Editing a minibinder against a GRAM domain-containing protein

The target is a GRAM domain-containing protein from Ustilaginaceae, or possibly one domain of it.

Target sequence: MALNWVMLDHEGRSPLPLPEEQVLCRVAKTSLQLEYDPQGLTYKAEGDALISSHRFVFIRQPQAAPRNSLLNSLSVPIDHFHSHKYVIPIFTAAYLQADVYSVAQGGLPERQTGDEAYPVGKLKLWFMEAGGIAFRDAVDKAKKLWQERQEAEQGRDALPAYEPPSEP

Starting binder, the first lead: NHHGGLSETEWDREALKVKPLFLRILAYIAKGDYGNAYSILVSLLKDPYAREIVEEYREQAKEKAKKNGRMAKIFKVFEILYKEAVNQ

A model of the two together, with the target as the first chain:
């Protein structure tokens, strides 16, 4: 079952772009693992990884019927994609690791009322051929672009057209 | 500190270069070709950036040697060669 619904083009290969979205990097032949340890959930798939100015996207290749795969696509907004690190182990393929946080109603574990910890998905993305450094660099760029958008919004909010939230 | 003054990108580029050579050292040791293994190891240790990566991979090999008997035998020889090479 797909965790997030990613709208794909007519060929099922690329996500339909969000407004003002720039694709920064795409790498084929990757293997993804996403684990939620407290829940005992593990998702695994092989396919393409993409990073844009707005999100991380994984697309299973080939796509499978929902009954045949728990993960056909995954979308993580860039501000929910944290603490990424590229690792080159001596005995295994190089991989990018990150902490990912669920969006509301995205099909992933959500923080429950009374929970002390926010559910954190542990993501690993193995680059079975090449492209890991370029992908990590693109994640760095995506986070910089996100920060620039936040700073532009803060500047706009500081102008006379911005009103602080009216207390209800 | 496995970065040892390298930027993250510089570290990754060095690791991609050193990894196949480190694996070749282990393969030569496994075949009993200690001369070629030593020659590669000495060459890597002369470059201070490659040396940082060799030390990181040495720790990973040490951890695998605790779990794998063949790797334990290879790593024992590797350590002898490493100690000799570091003292040059």
């Amino acid at each position: 079952m797909a965790l997030n619904w990613v709208m794909l083009d007519h060929e099922g290969r690329s996500p339909l772009p969000l407004p003002e979205e720039q694709v920064l990097c795409r790498v084929a032949k990757t293997s993804l693992q996403l684990e939620y340890d407290p829940q005992g959930l593990t998702y695994k798939a092989e396919g393409d990884a993409l990073i844009s100015s707005h999100r991380f996207v994984f697309i299973r290749q080939p796509q499978a019927a929902p009954r045949n795969s728990l993960l056909n696509s995954l979308s993580v907004p860039i501000d929910h994609f944290h603490s990424h690190k590229y690792v080159i182990p001596i005995f295994t393929a190089a991989y990018l690791q990150a902490d990912v946080y669920s969006v509301a109603q995205g099909g992933l574990p959500e923080r429950q009322t009374g929970d002390e910890a926010y559910p954190v998905g542990k993501l690993k993305l193995w680059f079975m051929e090449a492209g890991g450094i370029a992908f990590r660099d693109a994640v760095d760029k995506a986070k910089k672009l996100w920060q620039e958008r936040q700073e532009a919004e803060q500047g706009r909010d500081a102008l006379p057209a911005y009103e602080p939230p009216s207390e209800p | 500190n496995h970065h040892g003054g390298l930027s993250e990108t510089e570290w990754d580029r060095e690791a991609l270069k050193v990894k196949p050579l480190f694996l070749r050292i282990l393969a030569y040791i496994a075949k009993g070709d200690y001369g070629n293994a030593y020659s590669i190891l000495v060459s890597l240790l002369k470059d201070p950036y490659a040396r940082e990566i060799v030390e990181e991979y040495r720790e990973q090999a040490k951890e695998k040697a605790k779990k794998n008997g063949r790797m334990a035998k290879i790593f024992k020889v590797f350590e002898i060669l490493y100690k000799e090479a570091v003292n040059q």

Every structure and binding effect described here is a computational prediction, not a measurement.

Against the current lead, D12Y is predicted to leave a poorer binder. In the binder's first helix, D12 rests against target Y86, I88 and I133 and forms a salt bridge with target R136. Tyrosine touches the same residues and adds a hydrogen bond to the Y86 backbone, but it is uncharged. The new bond apparently does not repay the lost salt bridge.

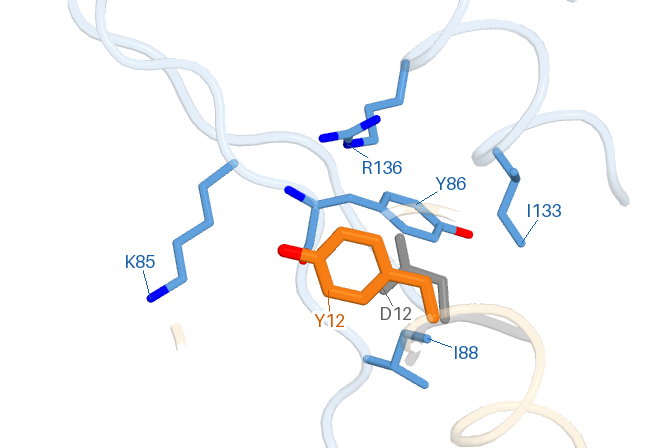
D12Y beside target Y86, I88, I133 and R136, with the old side chain in gray, the new one in orange and target residues in blue. These views use one predicted model apiece and draw its polar contacts as dashes; some don't hold up in repeat predictions, and the text doesn't count them.

Y57F is flagged as a possible affinity gain. In the binder's third helix, Y57 lies against target I90 and hydrogen-bonds to the backbone of target I88. Phenylalanine gives up that bond but keeps the I90 contact. Elsewhere, binder R13 meets target I133, and binder E8 no longer sits near the like-charged target D140. A less polar ring may suit these isoleucines, though the distant shifts could also contribute. This mutant becomes the current lead.

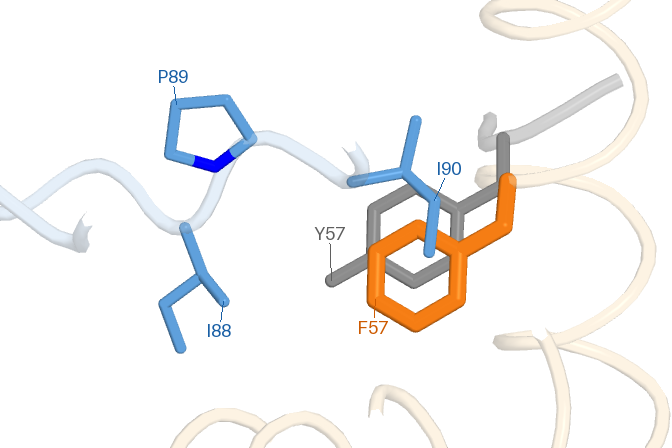
Y57F beside target I88, P89 and I90.

For K19P with F22R, the computed call on binding is strongly unfavorable. In the lead's first helix, K19 hydrogen-bonds to the backbone of target P89 and T92, and both K19 and F22 touch target I90. The mutant cannot be placed reliably on the target. Proline cannot donate those bonds and disrupts helices, while arginine brings charge to a nonpolar contact, so either edit could be responsible.

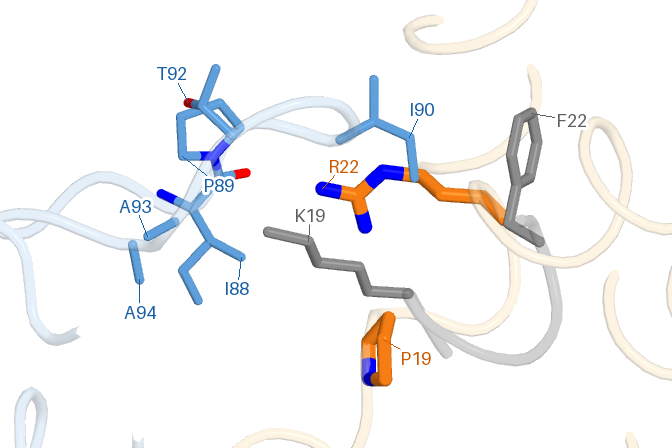
K19P and F22R, laid onto the earlier design's pose, near target P89, I90 and T92.

With L26Q in place, predicted binding is weaker than for the current lead. L26, farther along the binder's first helix, leans on target F91, whereas glutamine finds no lasting partner. A polar amide is probably a poor substitute for leucine against this aromatic ring.

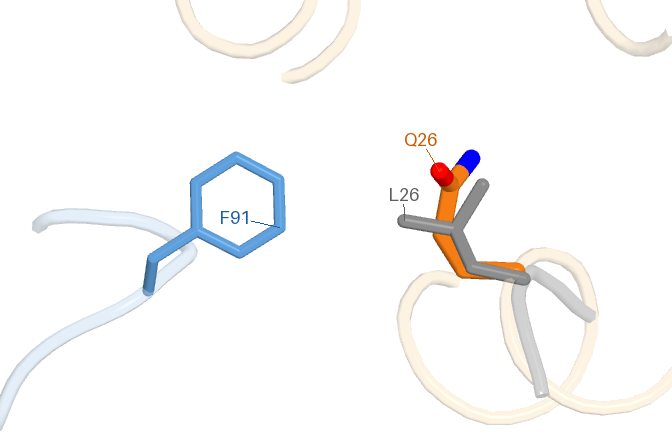
L26Q beside target F91.

On this prediction, D12N would make binding weaker. Asparagine keeps the contacts with target Y86, I88 and I133, and binder F57 picks up target I88, but the salt bridge to target R136 is gone. Because asparagine is nearly the same shape as aspartate, this mutant points to charge as the property that matters.

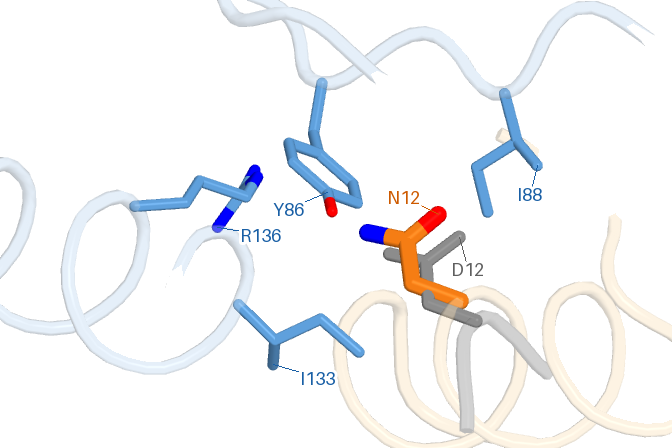
D12N beside target Y86, I88, I133 and R136.

Against the current lead, K19R with F57K is predicted to leave a much poorer binder. Both original residues touch target I90, and the mutant has no dependable bound arrangement. Arginine may not reproduce lysine's backbone hydrogen bonds, and the new lysine puts a charge where a nonpolar ring was. Their effects cannot be separated.

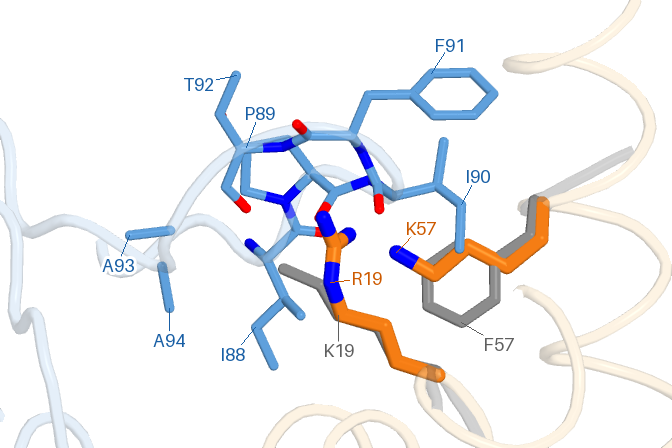
K19R and F57K, laid onto the earlier design's pose, near target P89, I90 and T92.

L16F with L23Y is flagged as a possible large affinity loss. In the lead's first helix, L16 meets target I88 and I133, while L23 meets target I90 and F91. How the mutant would sit is uncertain. The larger rings may crowd surfaces that leucine fits, but neither can be singled out.

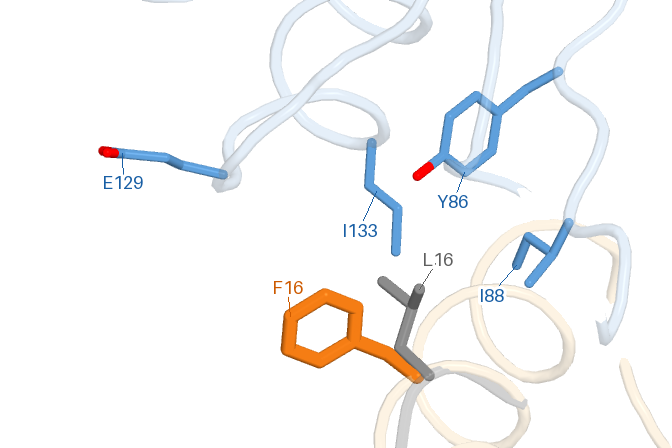
L16F, laid onto the earlier design's pose, near target Y86, I88 and I133.

For L16I, the computed call is strongly unfavorable. Isoleucine still touches target I133 but loses target I88. It has leucine's size and greasiness, yet branches closer to the backbone, so shape seems to decide whether this position can span the gap between those target residues.

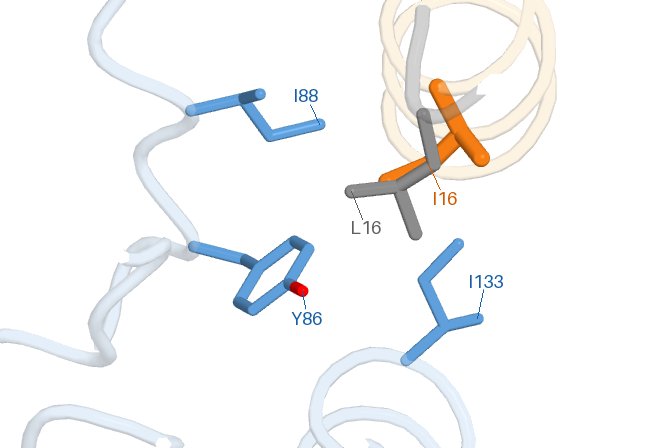
L16I beside target Y86, I88 and I133.

With E8D and F57L in place, predicted binding is far weaker than for the current lead. E8, early in the binder's first helix, forms a salt bridge with target R136, and F57 covers target I90. No trustworthy complex emerges for the mutant. Each edit keeps the general chemistry but shortens the side chain, so lost reach at either site is a plausible cause.

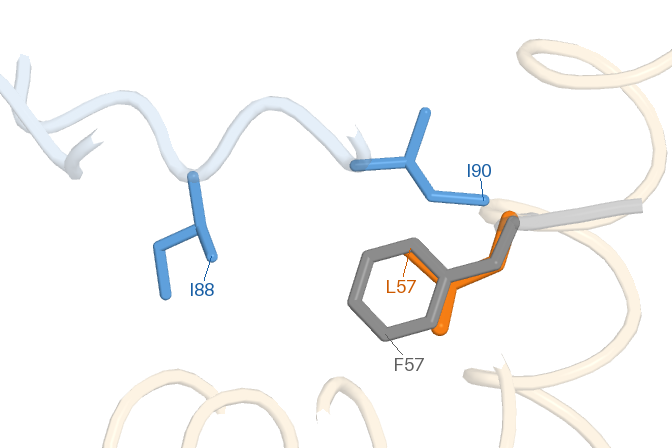
F57L beside target I88 and I90.

On this prediction, D12V would make binding much weaker. Valine keeps the contacts with target Y86, I88 and I133 but cannot pair with target R136. Binder T9 also loses its hydrogen bond to R136, and binder R13 leaves I133, although binder A15 gains I88. Weakening the polar network around R136 probably outweighs any nonpolar gain.

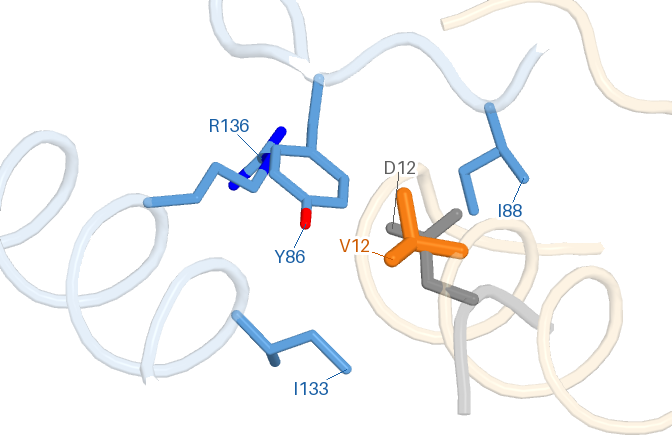
D12V beside target Y86, I88, I133 and R136.

Against the current lead, K19L is predicted to leave a much poorer binder. Leucine still touches target I90 but cannot hydrogen-bond to the backbone of target P89 and T92. Other contacts rearrange: binder L23 loses I90, binder L26 loses F91, and binder T9 trades its bond with R136 for contact with target D137. Binder F57 gains I88, while binder E8 again approaches the like-charged target D140. Lysine's amino group seems to hold the helix in register with the target loop.

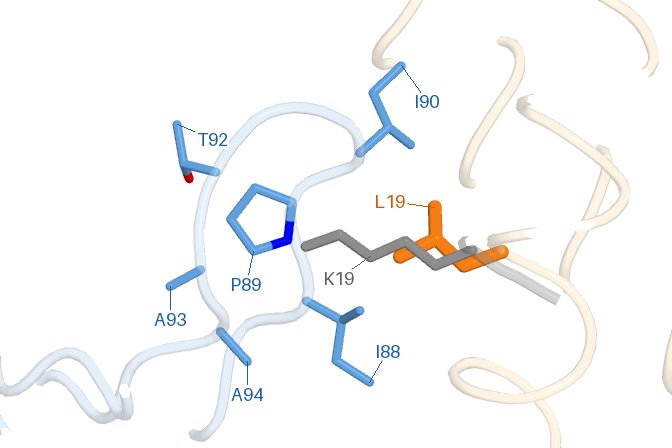
K19L beside target P89, I90 and T92.

L16F with L23G is flagged as a possible large affinity loss. The mutant's placement is too uncertain to read contacts from. Glycine removes the side chain that meets target I90 and F91 and tends to loosen a helix. L16F appears in the earlier poorly placed pair too, but is never tested alone, so its share is unknown.

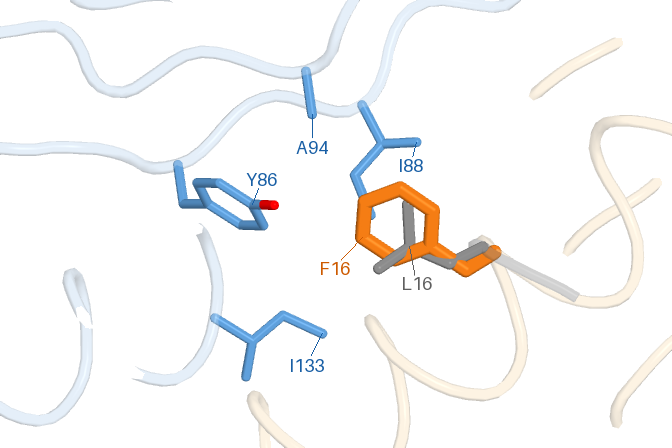
L16F beside target Y86, I88 and I133.

For L23I, the computed call is unfavorable. Leucine touches both target I90 and F91, whereas isoleucine retains only I90. As at binder position 16, moving the branch toward the backbone appears to cost reach.

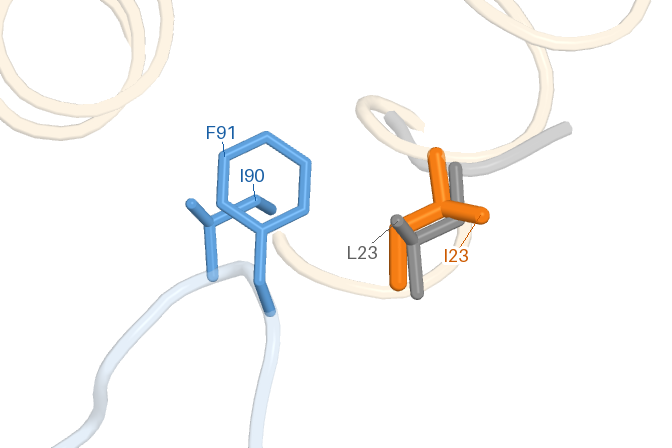
L23I beside target I90 and F91.

With Q60E and K64M in place, predicted binding is stronger than for the current lead. Both sit in the binder's third helix. E60 keeps glutamine's contact with target I90 and a hydrogen bond to its backbone, and adds contact with target P89. M64 lies against target F91 as lysine did, and binder F57 gains target I88. Uncharged methionine may suit the F91 ring better, but neither edit is tested alone, so the credit belongs to the pair. Both join Y57F in the current lead.

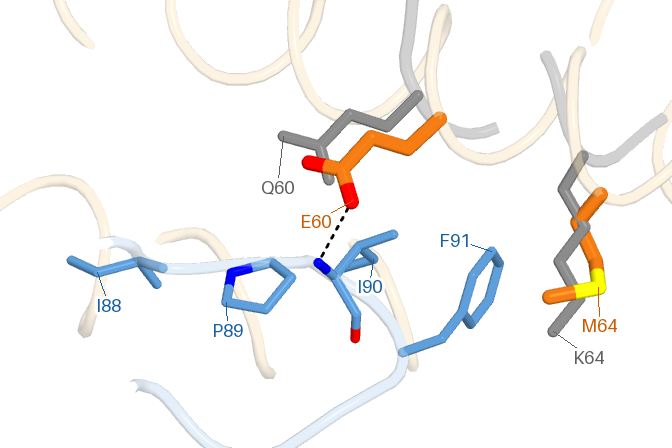
Q60E and K64M beside target I88, P89, I90 and F91.

On this prediction, F22L would make binding much weaker. Leucine touches target I90 just as phenylalanine does, so the contacts do not explain the drop. The ring may fill the space more fully or support the binder's own fold.

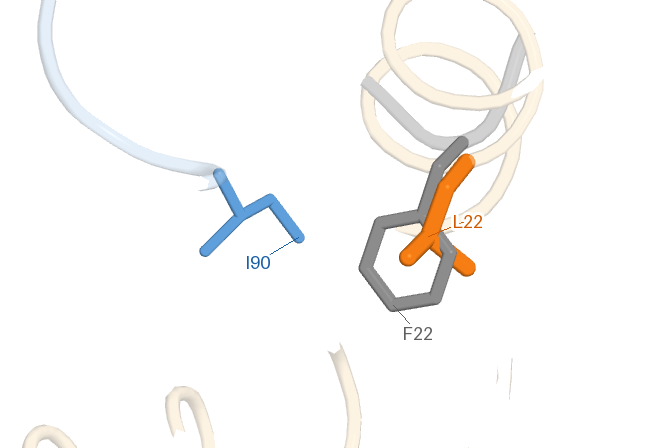
F22L beside target I90.

Against the current lead, D12M is predicted to leave a much poorer binder. Methionine touches target Y86, I88, I133 and R136, but forms no salt bridge. Every replacement tried at this position removes the negative charge and fares worse, which suggests that merely touching R136 is not enough.

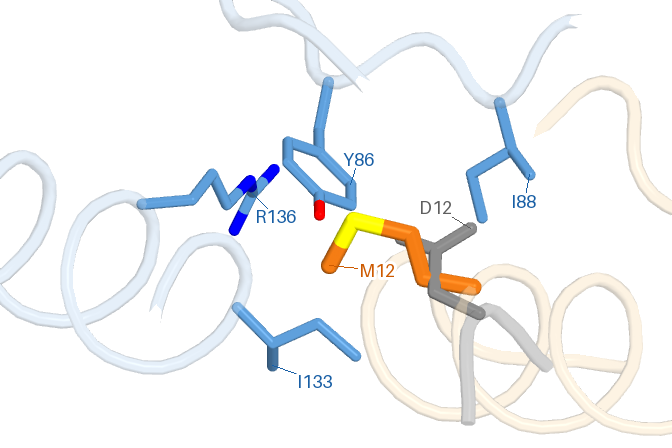
D12M beside target Y86, I88, I133 and R136.

F22L with M64F is flagged as a possible large affinity loss. L22 still meets target I90 and F64 still meets target F91, while binder T9 loses its hydrogen bond to target R136. F22L alone already brings a large predicted loss, so this mutant says little about phenylalanine at position 64.

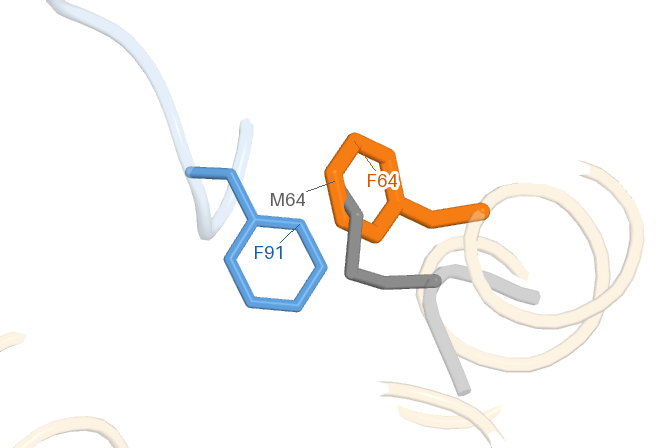
M64F beside target F91.

The best design overall carries Y57F, Q60E and K64M. It is predicted to bind far better than the starting binder, and its interface is modelled with confidence.

Final binder: NHHGGLSETEWDREALKVKPLFLRILAYIAKGDYGNAYSILVSLLKDPYAREIVEEFREEAKEMAKKNGRMAKIFKVFEILYKEAVNQ

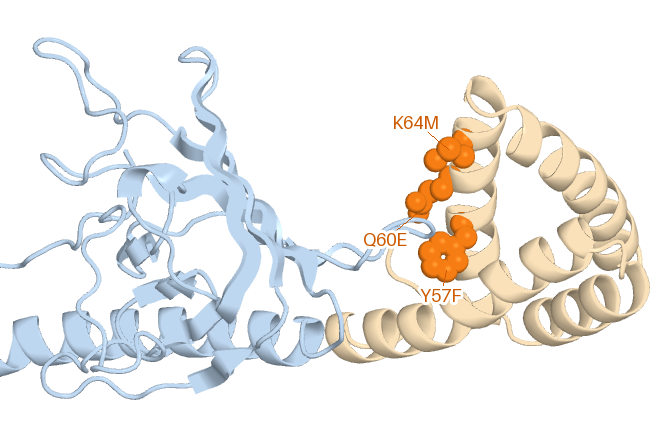
The whole final complex, with the target in pale blue, the binder in pale orange and side chains that differ from the start as orange spheres.

The predictions favor a binder that wraps the target's I88 to T92 loop in well-fitted nonpolar side chains. Around target I88, I90, F91 and I133, they prefer leucine at binder positions 16, 23 and 26 and phenylalanine at 22 and 57. E60 and M64 are favored as a pair, and binder A61 and M71 complete the cover of F91.

They also favor specific polar anchors: lysine at binder position 19 to bond with the loop's backbone, and the negative charge of D12 facing target R136, accompanied by binder E8 and T9. The edits to avoid, on these predictions, are those that neutralize D12, remove the amino group of K19, shrink F22, put a polar side chain at 26, or swap leucine for isoleucine at 16 or 23.